# Nanobody replacements against a Wickerhamomyces cytochrome b5 heme-binding domain-containing protein

Target sequence: MTEQETSHTTTDSSSNSNSKFTPKIPVKLNPPDFTTKFSKTELLQYNGKSPEVDYKRYIAIKNHIFDVTSNEQMYGDGKSYSVFCGYDCSRALGLSSLKKQDIVDKCGQFDDYTERQWKVLNDWYLFFEKRYNIVGVLQDDTK

Starting nanobody, numbered sequentially along the chain: DVQLVESGGGLVQPGGSLRLSCAASESPPDDALMAWYRQGPGEQRELVAVIQGYRLTLYADSVKGRFTISRDNAKNMVYLLMSNLRPEDTAVYYCNRDDKPPWGQGTQVTVSS

All structures here are computed, and every binding outcome is a prediction drawn from them, not a measurement.

## L58F and K100L

Q: How does the binder fare with L58F in CDR2 and K100L in CDR3?

A: Predicted binding is greatly reduced. Originally, binder L58 nestles among target Y81, F84, L93, S96, L98 and W124, a largely hydrophobic pocket, while binder K100 rests against target Q73. The mutant cannot be placed reliably on the target. Phenylalanine may crowd the pocket, but either replacement could be responsible.

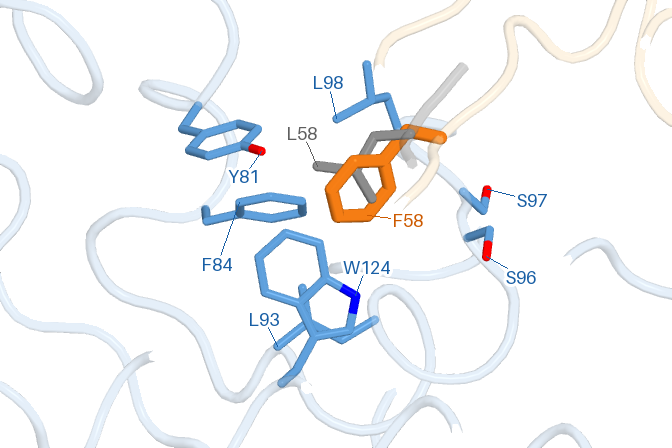
L58F near target Y81, F84, L98 and W124, with the old side chain gray, the new one orange and target residues blue. In every panel, a dashed line is a polar contact in that particular model; the discussion ignores those that don't recur across predictions.

## L58N

Q: What happens when CDR2 receives L58N alone?

A: The mutant scores below the current lead, still the starting design. The binder adopts a different pose, with N58 touching target W118 and hydrogen-bonding to target N122. Asparagine is close to leucine in size, so its polar amide is the likely reason it leaves the pocket.

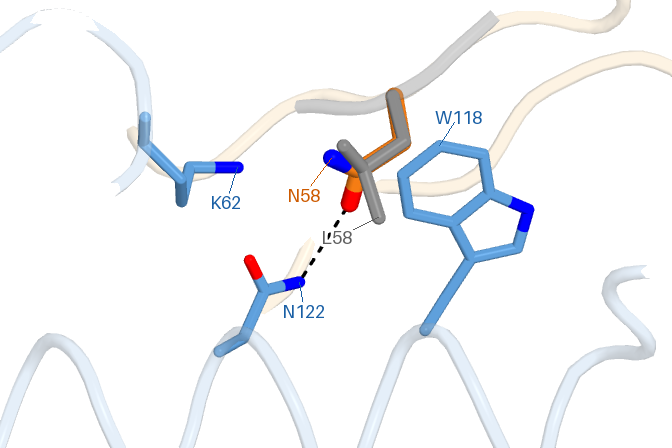
L58N near target K62, W118 and N122, with the old binder laid onto the new pose.

## L33Y, Y59I and D98T

Q: What comes of combining L33Y in CDR1, Y59I in CDR2 and D98T in CDR3?

A: Predicted binding is essentially unchanged, so the current lead stays. Binder Y33 keeps leucine's contacts with target M74, S80 and Y81 and adds a hydrogen bond to S80. Binder I59 preserves the backbone hydrogen bonds to target S96 and L98, while T98 trades contact with target Q73 for a backbone hydrogen bond to target K79. Binder V50 now touches target Y81, but binder K100 lies near the like-charged K79, so gains and costs may cancel.

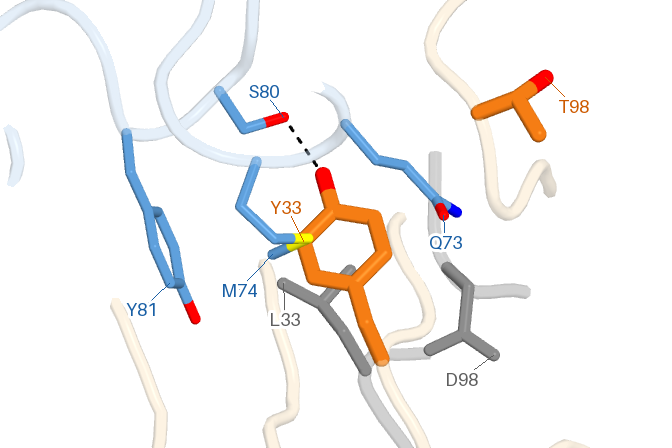
L33Y and D98T near target Q73, M74, S80 and Y81.

## Y59R

Q: How does Y59R in CDR2 compare with the current lead?

A: It reduces predicted binding. Binder R59 keeps the backbone hydrogen bonds to target S96 and L98, but binder K64, in the framework, loses its hydrogen bond to the backbone of target L95 and its contact with target S97. The added positive charge may push this lysine away.

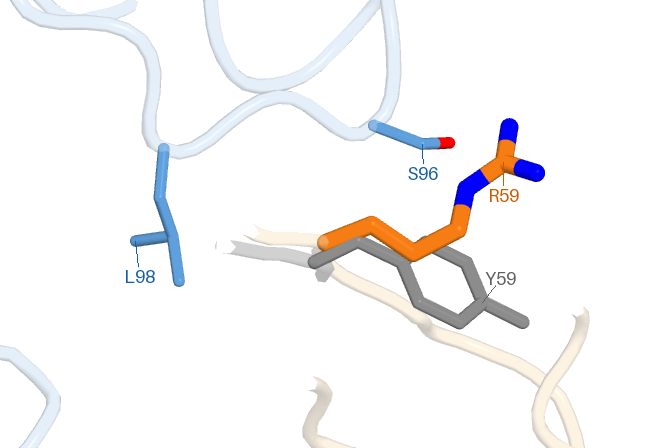
Y59R beside target S96 and L98.

## L58T

Q: What is the effect of L58T in CDR2?

A: The mutant scores far below the current lead. Binder T58 still reaches target S96 and L98, but no longer Y81, F84, L93 or W124. Binder Q52 also loses its hydrogen bond to Y81 and its contact with W124, although binder V50 picks up Y81. Threonine appears too short and polar to fill the pocket.

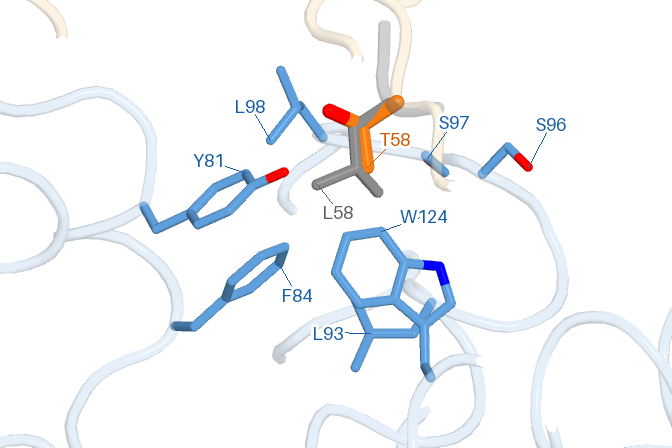
L58T with target Y81, F84, L93, L98 and W124.

## P28A

Q: What does P28A in CDR1 do?

A: Predicted binding is improved, and this mutant becomes the current lead. Neither proline nor alanine makes lasting contact with the target here, so the contacts do not explain the gain. Removing proline's rigid ring might let the loop settle differently.

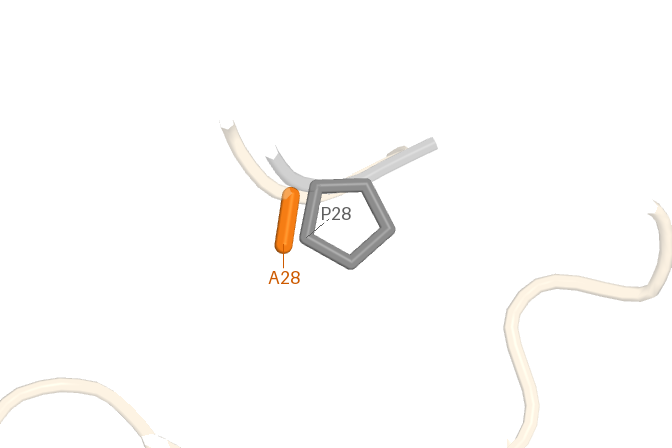
P28A, with no target residue close enough to be drawn.

## L58D

Q: How does the binder respond to L58D in CDR2?

A: Predicted binding is sharply reduced. Leucine's contacts with target Y81, F84, L98, W124 and their neighbours give way to a model with no dependable binding position. Burying a carboxylate among these residues would probably cost its hydration while offering no charged partner.

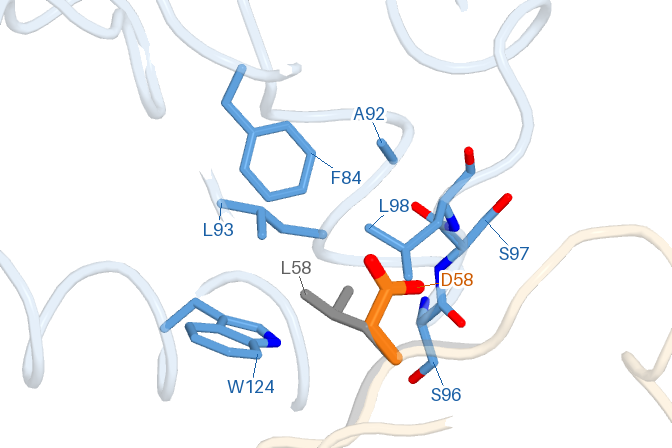
L58D near target F84, L93, L98 and W124, with the mutant laid onto the earlier design's pose.

## L33M

Q: Where does L33M in CDR1 leave the design?

A: It scores above the current lead and takes its place. Binder L33 touches target M74 and Y81, whereas M33 touches only M74. Flexible, unbranched methionine may fit more comfortably there, though the contacts alone do not account for the improvement.

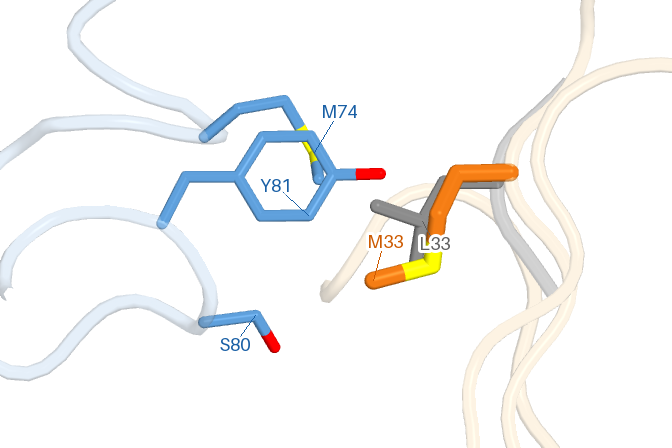
L33M near target M74, S80 and Y81.

## M34F and R55Y

Q: What follows from M34F in CDR1 together with R55Y in CDR2?

A: The pair improves predicted binding, and both are carried forward. Binder R55 forms a salt bridge with target D123 but also sits near the positive target residues K20 and K119. Neutral Y55 gives up the bridge and lies against K20, plausibly relieving repulsion. Binder position 34 has no persistent target contact before or after, and binder D31 stops packing against target R131. Neither replacement can be credited separately.

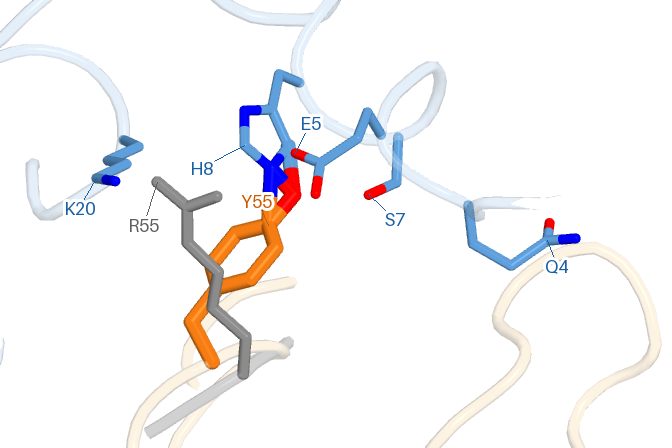
R55Y near target Q4, E5, S7, H8 and K20, with the old binder laid onto the new pose.

## D30N

Q: What is the result of D30N in CDR1?

A: Predicted binding stays about level, and the current lead is retained. Neither side chain holds on to the target, although neighbouring binder D31 gains a contact with target P23. The charge at position 30 seems to matter little.

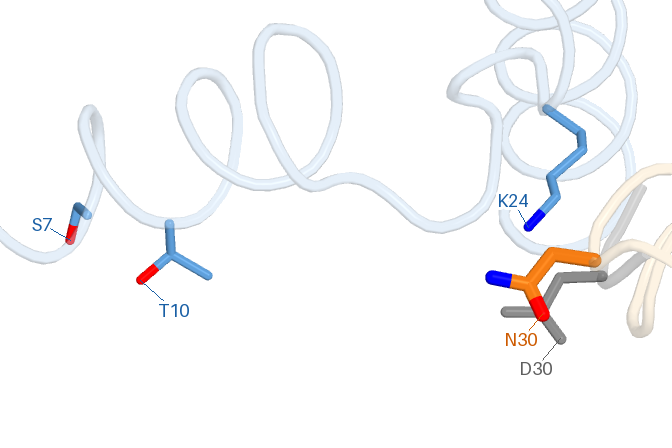
D30N with target S7, T10 and K24.

## Y59E

Q: How does the design do with Y59E in CDR2?

A: Predicted binding is effectively unchanged, so the replacement is not kept. Binder E59 makes the same backbone hydrogen bonds to target S96 and L98 as tyrosine. Because these bonds use the main chain, the side chain appears fairly free to vary, with arginine the exception so far.

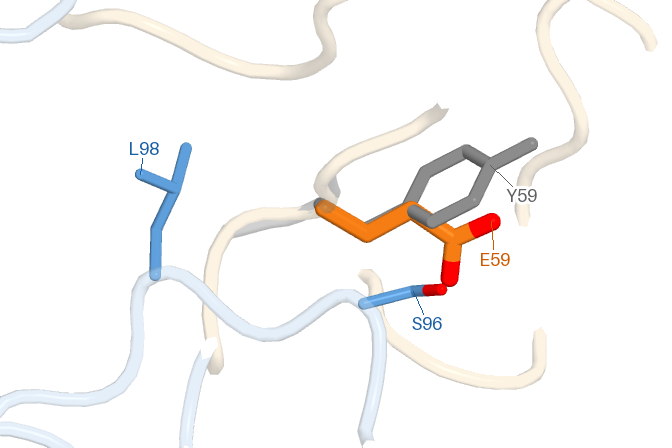
Y59E beside target S96 and L98.

## T57R, Y59F and D99N

Q: What happens with T57R and Y59F in CDR2 plus D99N in CDR3?

A: This mutant scores above the current lead and succeeds it. Binder R57 keeps the backbone hydrogen bond to target S96, and F59 keeps those to target S96 and L98. Like the aspartate before it, binder N99 hydrogen-bonds to both the backbone and side chain of target S80. It also bonds to the backbone of target Q73, and rests against target K79 in place of a backbone hydrogen bond. Binder Y37 loses its bond to S80. An amide can both donate and accept hydrogen bonds, which may suit this site, but the gain belongs to the three replacements together.

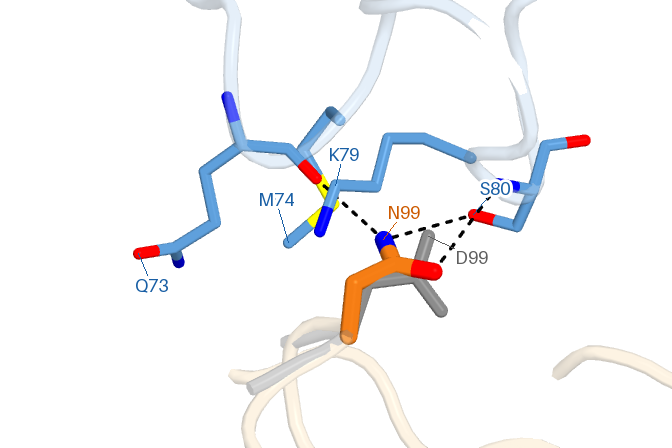
D99N among target Q73, M74, K79 and S80.

## L58Y

Q: What does L58Y in CDR2 bring?

A: Predicted binding is heavily reduced. Binder L58 fits against target Y81, F84, S96, L98 and W124, but with tyrosine no convincing complex emerges. The rigid ring and its hydroxyl probably need more room than the pocket offers.

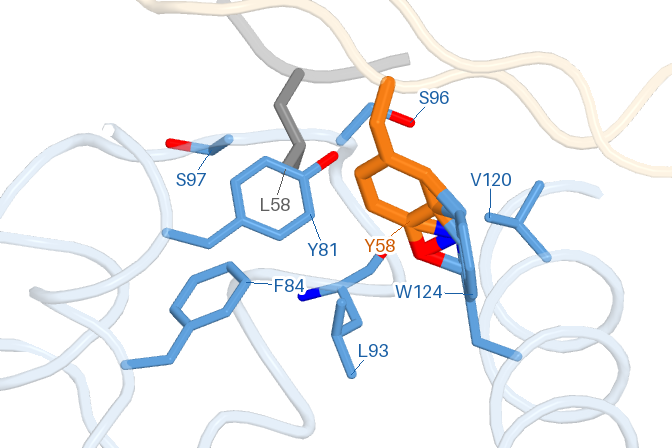
L58Y with target Y81, F84, L93, V120 and W124.

## Y55T, D98Y and N99G

Q: How does Y55T in CDR2 fare alongside D98Y and N99G in CDR3?

A: The combination scores far below the current lead. Binder T55 loses target K20 and only grazes target F21, while G99 gives up asparagine's hydrogen bonds and just brushes target S80. Binder Y98 still hydrogen-bonds to target Q73 and now lies against Q73 and M74, and binder Y37 regains S80. However, binder D31 releases target K24, and binder K100 releases Q73. The two shortened side chains are plausible causes, though neither is tested alone.

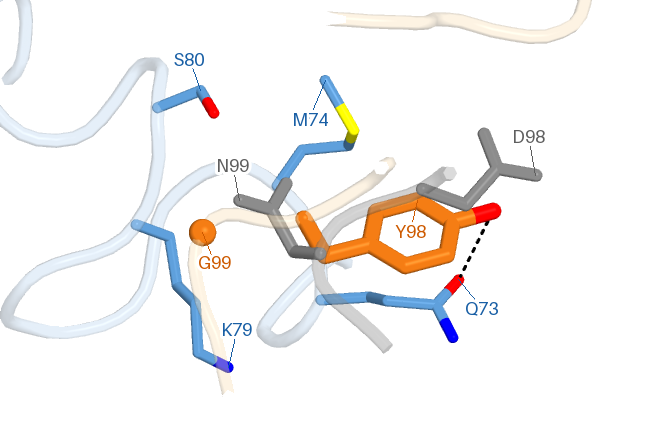
D98Y and N99G near target Q73, M74, K79 and S80.

## L56V

Q: What is the outcome of L56V in CDR2?

A: Predicted binding is greatly reduced. Binder L56 covers a largely aromatic helical patch formed by target F21, D123, W124 and F127, and the valine mutant finds no reliable placement. Valine is also hydrophobic, but it is shorter and branches closer to the backbone, so reach and shape probably matter here.

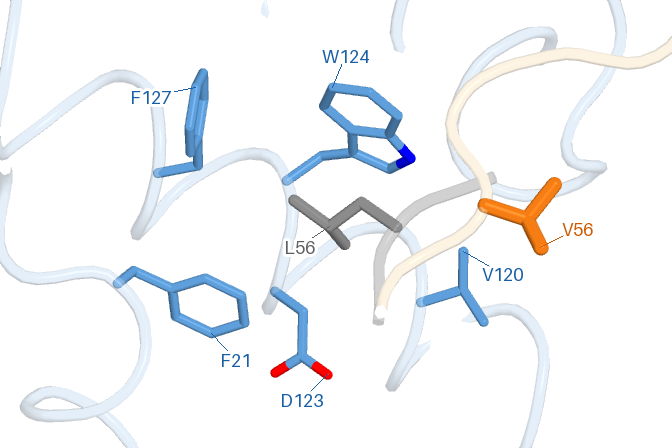
L56V near target F21, D123, W124 and F127, with the mutant laid onto the earlier design's pose.

## P29E, Y55H and L58N

Q: What results from P29E in CDR1 with Y55H and L58N in CDR2?

A: The mutant lands far below the current lead in predicted binding. Binder E29 and H55 maintain the contacts with target K24 and K20, respectively. Binder N58 stays in the pocket this time, touching target Y81, L98 and W124 and hydrogen-bonding to Y81, but it loses F84 and S96. Binder Q52 loses its own bond to Y81 and binder D31 lets go of K24, while binder Y37 regains target S80. L58N is the likeliest cause given its earlier result alone, though the others may contribute.

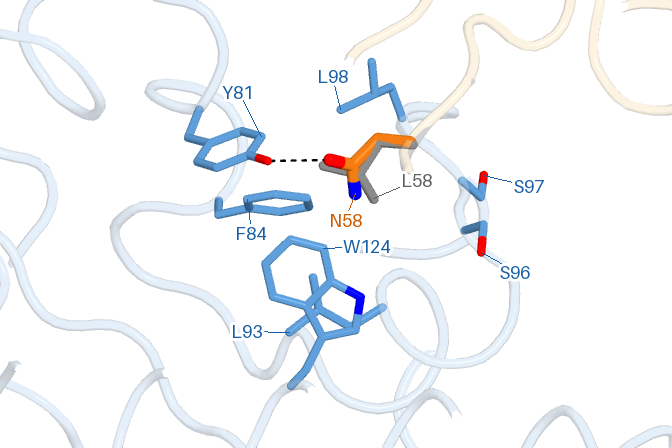
L58N with target Y81, F84, S96, L98 and W124.

## L58G

Q: How does L58G in CDR2 affect the design?

A: It severely reduces predicted binding. Glycine has no side chain to offer target Y81, F84, S96, L98 and W124, and the binder's position becomes uncertain. An empty pocket and a looser backbone could both play a part.

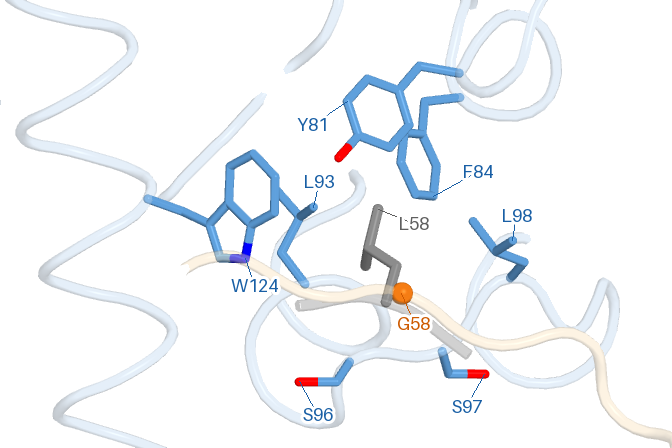
L58G with target Y81, F84, L98 and W124.

## V50F

Q: Where does V50F in CDR2 stand against the current lead?

A: It scores far below. Binder V50 touches only target Y81, while F50 also reaches target S80 and L98. Binder L58 gains target L93 and S97 but loses Y81, suggesting that the ring displaces it. Binder Y37 regains its bond to S80, and binder D31 stops packing against target K24. Extra contacts seem unable to repay the disturbance to L58.

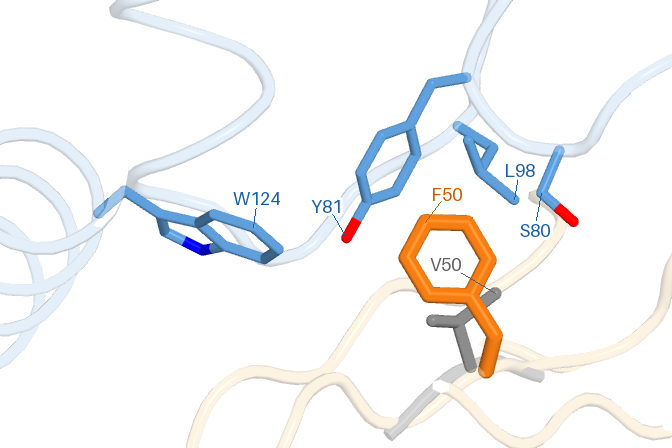
V50F near target S80, Y81, L98 and W124.

## The resulting design

The best design overall carries P28A, L33M, M34F, R55Y, T57R, Y59F and D99N. It scores far above the starting nanobody in predicted binding, and its interface is modelled with confidence.

Final sequence: DVQLVESGGGLVQPGGSLRLSCAASESAPDDAMFAWYRQGPGEQRELVAVIQGYYLRLFADSVKGRFTISRDNAKNMVYLLMSNLRPEDTAVYYCNRDNKPPWGQGTQVTVSS

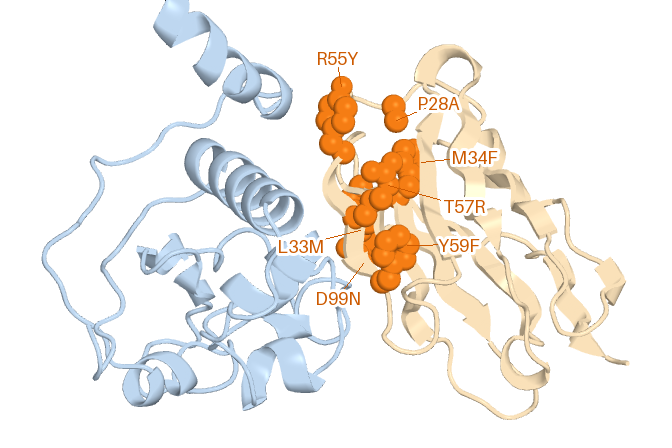
The whole final complex, with the target pale blue, the binder pale orange and side chains that differ from the start shown as orange spheres.

## What this target wants from a binder

The predictions favor two leucines in CDR2. Binder L58 fills the pocket lined by target Y81, F84, L98 and W124, and L56 covers target F21, W124 and F127. Nearby, they favor a compact valine at binder position 50, with Q52 hydrogen-bonding to target Y81.

Binder positions 57 and 59 hold the target's S96 to L98 loop through backbone hydrogen bonds, and position 59 accepts several kinds of side chain. Methionine is favored at binder position 33, against target M74. Neutral tyrosine at 55, beside target K20, and asparagine at 99, bonding to target Q73 and S80, are favored as parts of combined changes. Binder D31 and D61 supply salt bridges to target R131 and K99 in the final model.

The predictions argue against aromatic, polar, charged or very small residues at binder position 58, valine at 56, phenylalanine at 50 and arginine at 59. Throughout, they favor preserving the fit of the two leucines over adding contacts around them.